# Minibinder variants against a Youngiibacter C-GCAxxG-C-C family protein

The binder covers a helical surface of a C-GCAxxG-C-C family protein from Youngiibacter, where a small nonpolar patch adjoins a cluster of arginines and lysines. All structures and binding outcomes here come from computation, and none from experiment.

Target sequence: MSESNETNLDKMMERAEVSAKGYFREGFNCSECVFQSFLDLGLTDLPREVIALSSGFGGGIGMTRNTCGALLGAAMSVAAVKGRKDPKAKEDIKERIEELYSEGGIYSIFSSLVKEFEEKYGTVSCKEITDVYPDWHSRERKKNCQSIVGYAAALGVKYALKQI

Starting binder, 88 residues: QDDEDEFSPEELERVVKIVLAALIAQLEQEDDGDLDDSELYEIVRAIVKKLYPNISDMDFRYVLVEVLDKIDDLEDEDENGKKAKAFQ

Predicted starting complex, target first:
């Protein structure tokens, strides 16, 4: 039957979700949780030190509470597989631009990721997600963000492996 | 040299129960209700590594999250019960 690839994808999504939640309990920030859990899967040949790129995006980019850091970590996971490793690979500048904006192009993958996250939570804003809790350190906020981190990690895998 | 332990889902449920019971017993003996997240993490890690020294990183993370989530749920119930009793 044709379920073998879907079953493997579901298992990797679940592994990323569990790992990201675990990293959240181990003192990783929300972007680091998601990106590290993706790197653990071995789906990219980027060096492991690229985890450093995620640190500044926790707390909605350095605690400015803008875009959810878990969503940004998922975008980094997708970029690790589908990002342009050489933006100059096409000699024609118009072709470089079309790679980004075309139907099925690079931006469409990331906009689909963001749309699905936004459908789940109603927003992409760290501030809007977390303003309903007593303070940043409350147990309730941490439990909710742990769940978001797990979900975003699974989404990152889904869109990194999505065929266009 | 042998293998990392990869627990089945059924085995993981037993591991979670065993670790949770050990954690609760240790928390009751300490008689200090003000443990922060890092202290709880280190206690759980120590219990798991003592009981299952060859646990895989993946299974460790699963057990860690499940145990700490259950402790969080118990603390929520206890705080609600304390508040209800104090209100009487």
């Amino acid at each position: 039957m044709s379920e073998s690839n879907e079953t493997n994808l579901d298992k990797m999504m679940e592994r990323a979700e569990v790992s990201a939640k675990g990293y959240f309990r181990e003192g990783f920030n929300c972007s680091e949780c998601v990106f590290q859990s993706f790197l653990d899967l071995g789906l990219t040949d980027l060096p492991r030190e690229v985890i450093a790129l995620s640190s500044g995006f926790g707390g909605g980019i350095g605690m400015t509470r803008n875009t959810c850091g878990a969503l940004l970590g998922a975008a980094m996971s997708v970029a690790a597989v589908k990002g342009r490793k050489d933006p100059k690979a096409k000699e024609d500048i118009k072709e470089r631009i079309e790679e980004l904006y075309s139907e099925g192009g690079i931006y469409s993958i990331f906009s689909s990721l963001v749309k699905e996250f936004e459908e789940k939570y109603g927003t992409v804003s760290c501030k809007e997600i977390t303003d309903v809790y007593p303070d940043w350190h409350s147990r309730e906020r941490k439990k909710n963000c742990q769940s978001i981190v797990g979900y975003a990690a699974a989404l990152g895998v889904k869109y990194a492996l999505k065929q266009i | 040299q042998d293998d990392e332990d990869e627990f089945s889902p059924e085995e993981l449920e037993r591991v979670v129960k065993i670790v949770l019971a050990a954690l609760i017993a240790q928390l009751e003996q300490e008689d200090d209700g003000d443990l922060d997240d890092s202290e709880l993490y280190e206690i759980v890690r120590a219990i798991v590594k003592k009981l299952y020294p060859n646990i895989s990183d993946m299974d460790f993370r699963y057990v860690l999250v499940e145990v700490l989530d259950k402790i969080d749920d118990l603390e929520d119930e206890d705080e609600n019960g304390k508040k209800a009793k104090a209100f009487q």

The binder's third helix supplies most of the starting interface. Its M58, R61, Y62, L64, V65 and L68 lie along the target between R15 and R25, while its acidic D69, D72, D73, E75, D76 and E79 face target R25, R139 and K143. From the second helix, D37 and Y41 reach target K142 and E26. Each variant is compared with its parent, the best design up to that point. Substitutions always refer to the binder.

(1) Following Y41L, E75F and D76F, the binder is predicted to bind less tightly. L41 keeps the tyrosine's contact with target E26, but the phenylalanines give up salt bridges to target R139 and, from position 76, K143. Binder D69 picks up K143, while L64 leaves target R25. Lost charge pairing is a plausible cause, and the parent is retained.

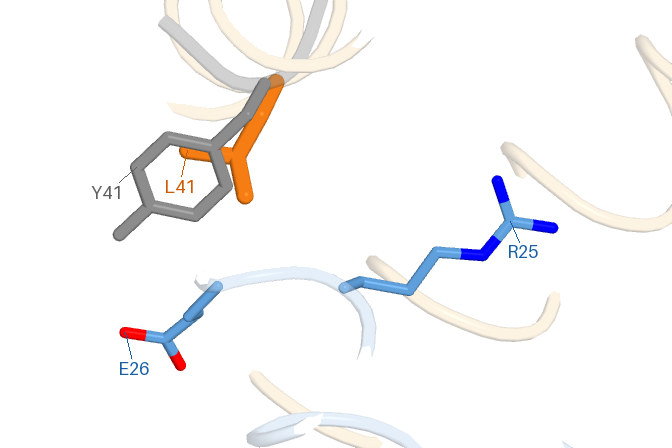
Y41L near target R25 and E26, with the old side chain gray, the new one orange and target residues blue. These views use one predicted model apiece and draw its polar contacts as dashes; the description keeps to bonds found in a majority of the models.

(2) The predicted affinity of the D73Y, D76L, E79I variant comes out behind the parent's. The original carboxylates pair with target K143, R139 or both, whereas their uncharged replacements find no lasting partner. This basic patch seems to offer little to hydrophobic side chains here.

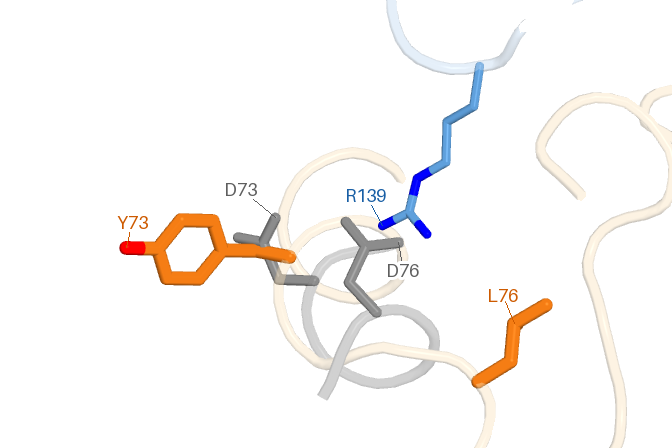
D76L and D73Y near target R139, with the old binder laid onto the new pose.

(3) With Y41F, V65G and D69S, binding is expected to decrease sharply, and the binder cannot be placed reliably. In the parent, V65 rests against target K21, and D69 pairs with R25 and hydrogen-bonds to Q146. Glycine has no side chain and serine no charge, so either could matter, and the loss of the Y41 hydroxyl cannot be assessed separately.

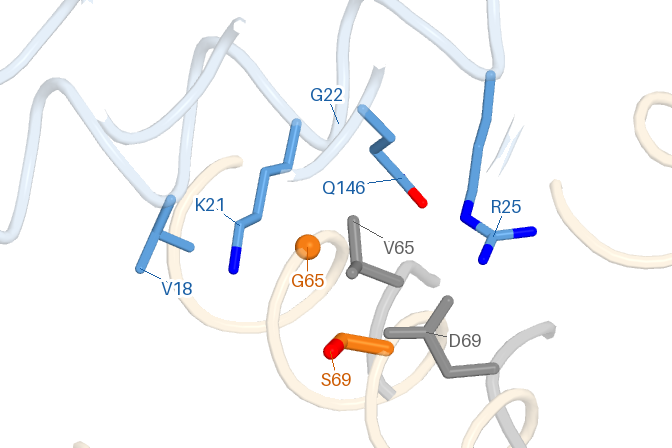
V65G and D69S with target V18, K21, G22, R25 and Q146.

(4) For V65D, D72F and D73W, predicted binding deteriorates greatly, leaving the binding geometry uncertain. A charge replaces the valine beside target K21, and bulky rings replace the aspartates that pair with target R25 and K143. Both kinds of change may disturb the parent's match of nonpolar and charged surfaces.

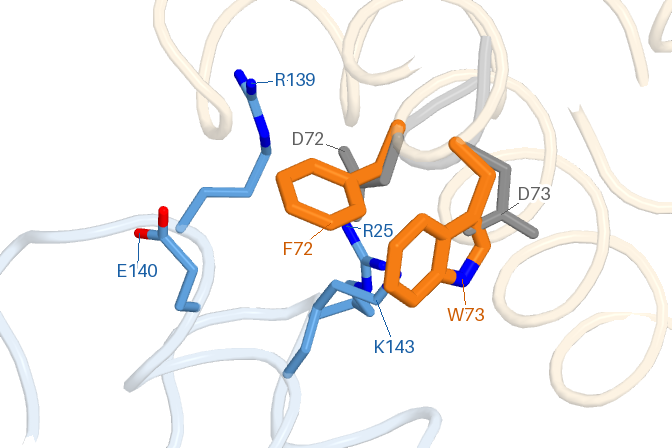
D72F and D73W with target R25, R139, E140 and K143, the variant laid onto the earlier design's pose.

(5) Following D37Y, M58H and Y62L, modelled binding is strongly reduced. Y37 trades a salt bridge with target K142 for packing against K142 and R25. H58 hydrogen-bonds to target R15 but loses the methionine's contact with V18, which L62 still touches. Binder R61 and L64 also lose contact with target G22 and R25, respectively. The new interactions apparently fail to offset these losses.

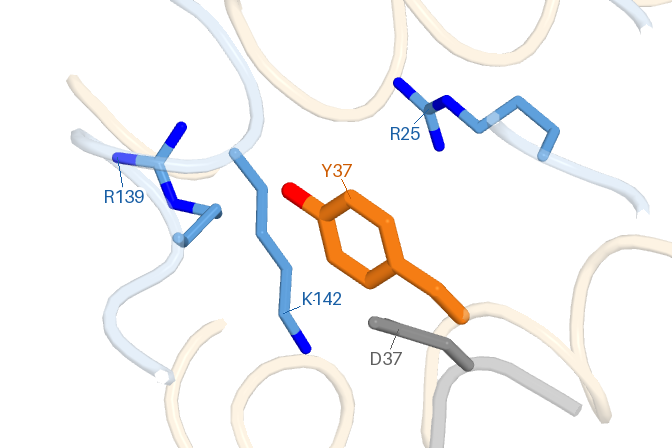
D37Y with target R25, R139 and K142.

(6) With Y62F, L68Q and E75A, the binder is predicted to bind far less tightly, and no dependable complex emerges. The parent residues contact target V18, R25 and R139, respectively. Glutamine may be a poorer partner than leucine for the hydrocarbon stem of R25, although the missing hydroxyl at 62 and carboxylate at 75 could contribute.

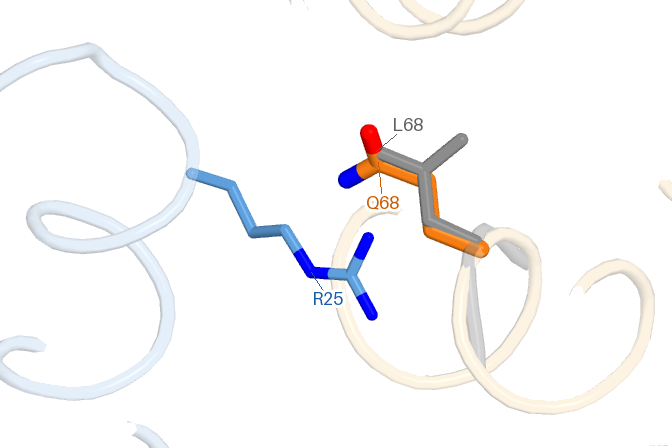
L68Q beside target R25.

(7) The computed affinity of the M58V, F60K, Y62Q variant falls far behind, with no trustworthy placement on the target. Parent residues M58 and Y62 both cover target V18, while F60 only grazes E26. A short valine and a polar glutamine would plausibly leave V18 less well covered.

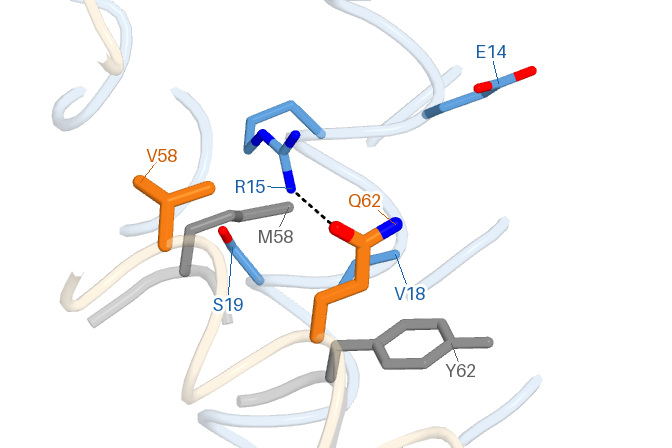
M58V and Y62Q with target E14, R15, V18 and S19.

(8) With L64T, D72N and D76N, binding is expected to drop steeply, and the binder's position is unresolved. Asparagine preserves the size of aspartate but cannot form its salt bridges to target R25, R139 and K143. This suggests that charge matters, although threonine also shortens the side chain at 64, which meets R25 in the parent.

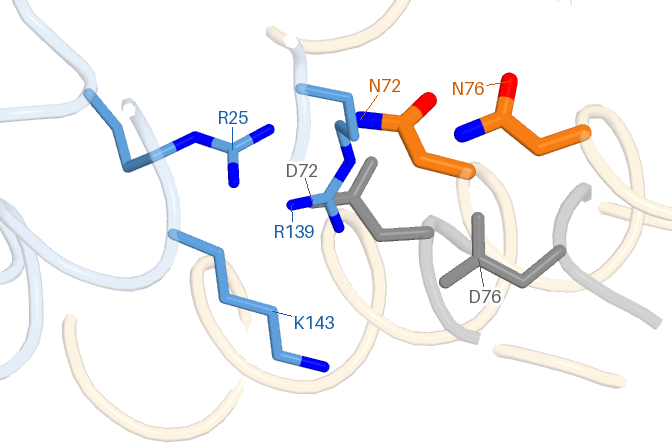
D72N and D76N with target R25, R139 and K143.

(9) For D37E, D73H and E79L, predicted binding deteriorates. E37 preserves the salt bridge to target K142, but H73 and L79 fail to hold K143 and R139. Binder D76 also loses K143, and L64 loses R25. Weaker pairing with the basic cluster is the likelier explanation, and the starting design remains the parent.

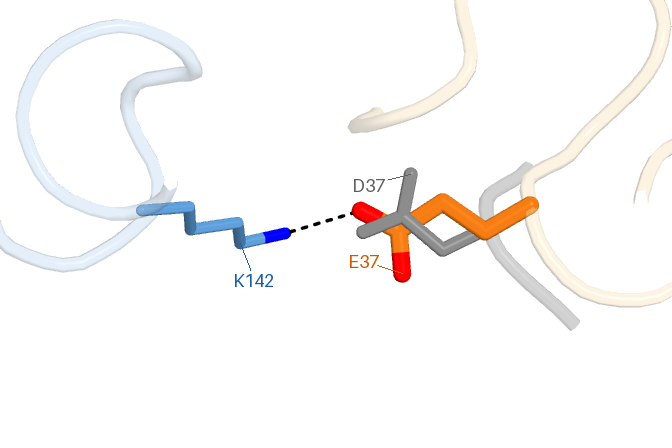
D37E beside target K142.

(10) Following V65I, L68Y and D72Q, modelled binding is greatly reduced, and the arrangement of the complex is doubtful. Larger side chains at 65 and 68 may crowd target K21 and R25, and glutamine removes the charge that D72 presents to R25. These effects cannot be separated.

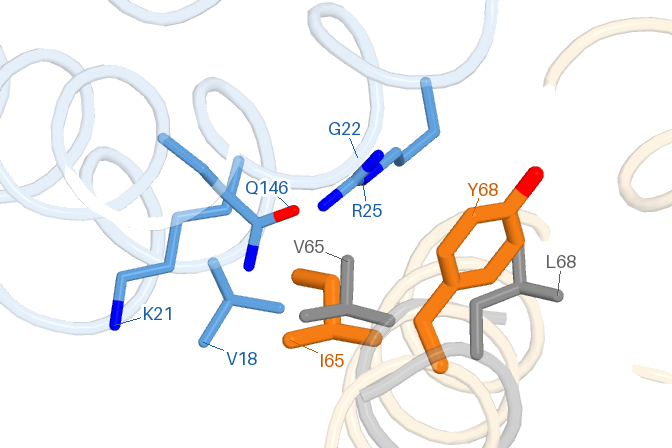
V65I and L68Y with target V18, K21, G22, R25 and Q146.

(11) With V65S alone, the binder is predicted to bind much less tightly and has no reliable docked position. Valine's methyl groups lie against target K21, and the smaller, polar serine lacks them. This isolates position 65 as sensitive, probably because it needs a close nonpolar fit. The earlier glycine, aspartate and isoleucine variants are consistent with that reading, though each carries other substitutions.

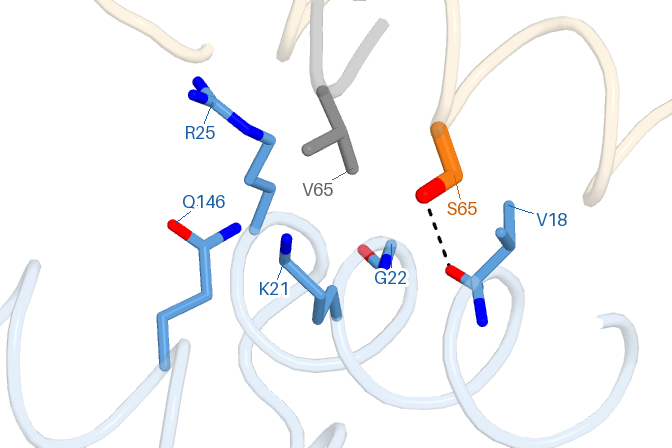
V65S with target V18, K21, G22, R25 and Q146.

(12) The predicted affinity of the Y41V, L64M, E75K variant comes out ahead, and it becomes the parent. V41 contacts target R25 instead of E26, while M64 shifts from R25 to G22 and E26. Binder R45 gains a salt bridge to E26, and R61 loses contact with G22. K75 lies against target R139, replacing a salt bridge with a normally unfavorable meeting of like charges. Repacking around E26 may outweigh that cost, but no single substitution can be credited.

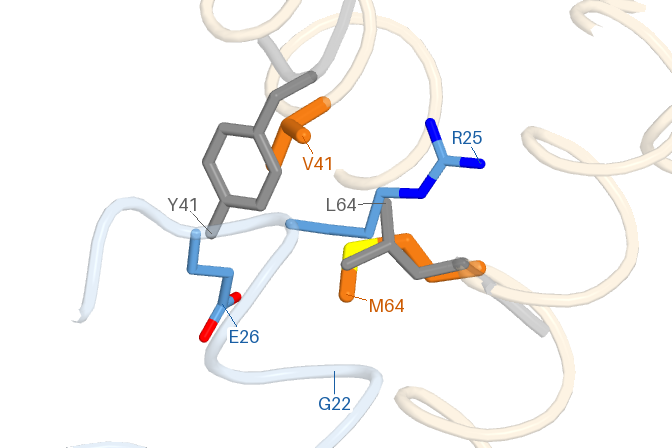
L64M and Y41V with target G22, R25 and E26.

(13) With M64A, K75E and D76Y, binding is expected to decrease sharply from the new parent, and the binding mode becomes uncertain. Alanine is probably too short to cover target G22 and E26, and tyrosine removes the charge that pairs with R139 and K143. Restoring glutamate at 75 does not make up for these changes.

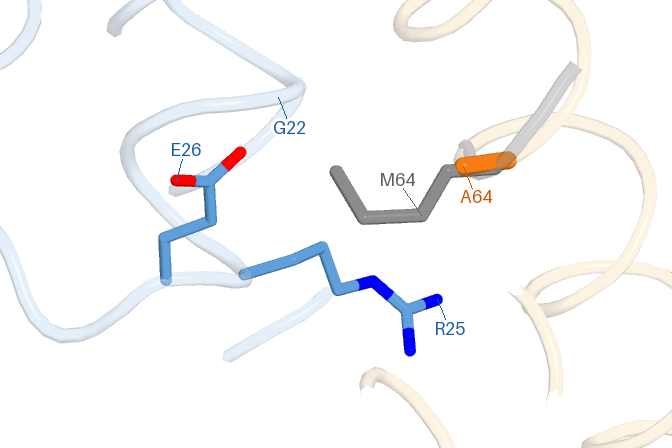
M64A with target G22, R25 and E26.

(14) For M58Y, predicted binding improves, and the substitution is carried forward. Tyrosine contacts the same target residues as methionine, R15 and V18. Binder R61 regains contact with target G22 and loses a hydrogen bond to S19. The broad ring may cover this patch more fully, which would also fit the poor results of variants containing the smaller histidine or valine.

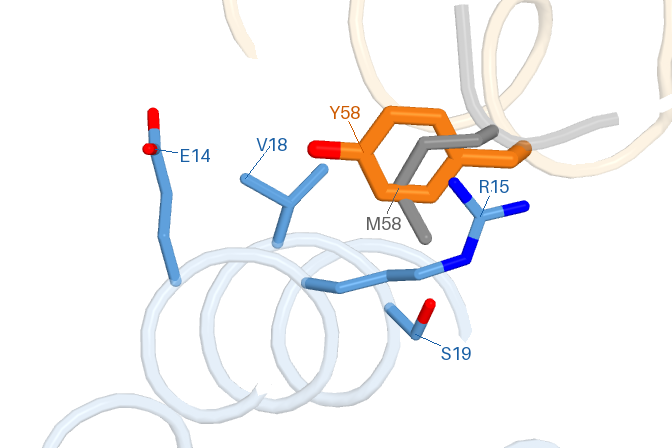
M58Y with target E14, R15, V18 and S19.

(15) Following F60N, modelled binding is reduced, so phenylalanine stays. F60 makes only marginal contact with target E26, and asparagine makes no persistent contact. So small a difference does not explain the result. The ring may instead support the binder's own fold.

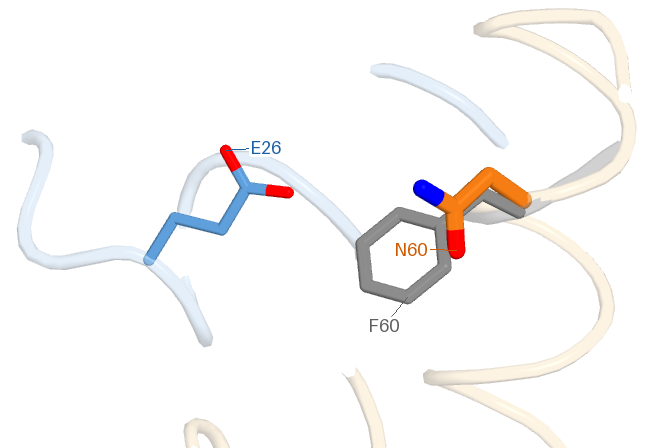
F60N near target E26.

(16) With R61H, the binder is predicted to bind about as tightly as the parent. Both side chains lie against target G22 and Y23, but histidine exchanges arginine's salt bridge to D40 for a hydrogen bond to E26. The polar interactions may roughly balance, and R61 is kept.

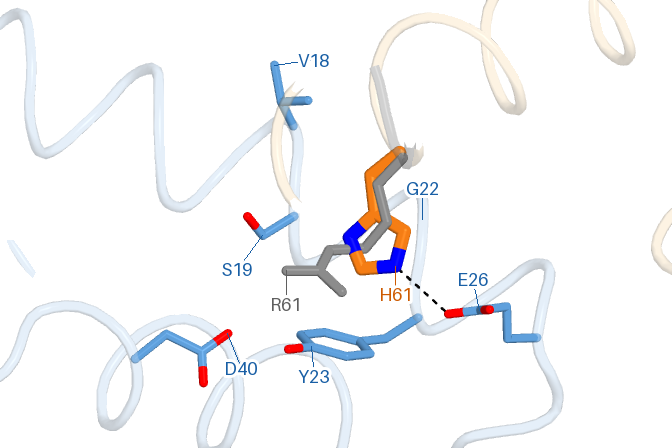
R61H with target V18, S19, G22, Y23, E26 and D40.

(17) The computed affinity of the Y62W variant comes out about even with the parent's. Both rings contact target V18, and the larger indole gains no new partner, suggesting that tyrosine already covers the available surface. Y62 is retained.

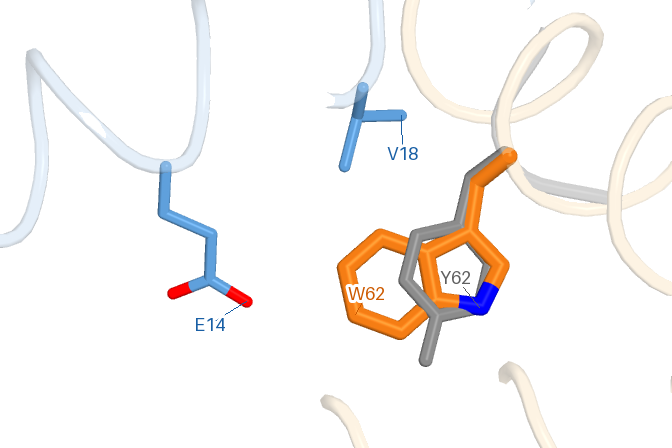
Y62W with target E14 and V18.

The best design is variant 14, which carries Y41V, M58Y, L64M and E75K. Its interface is modelled with confidence, and it is predicted to bind far better than the starting design.

Final binder: QDDEDEFSPEELERVVKIVLAALIAQLEQEDDGDLDDSELVEIVRAIVKKLYPNISDYDFRYVMVEVLDKIDDLKDEDENGKKAKAFQ

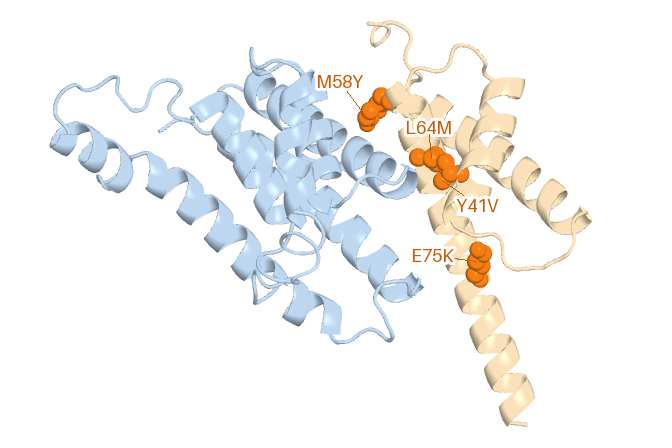
The final complex, with the target pale blue, the binder pale orange and side chains that differ from the start shown as orange spheres.

The predictions favor a helix with close nonpolar packing at one end and acidic side chains at the other. The clearest evidence supports valine at binder position 65, against target K21, and tyrosine at 58, over R15 and V18. Position 62 accepts tyrosine or tryptophan beside V18, and 61 accepts arginine or histidine over G22 and Y23. M64 and L68 cover the target around G22, R25 and E26, with V41, M64 and K75 supported only as a set.

Toward target R25, R139 and K143, the predictions favor keeping binder D69, D72, D73, D76 and E79, although none is tested alone. Binder D37 and R45 add charge pairs with target K142 and E26, and position 75 need not be acidic. The changes to avoid are a small polar residue at 65, asparagine in place of F60, and neutral or bulky hydrophobic replacements for the carboxylates at 69, 72, 73, 76 and 79.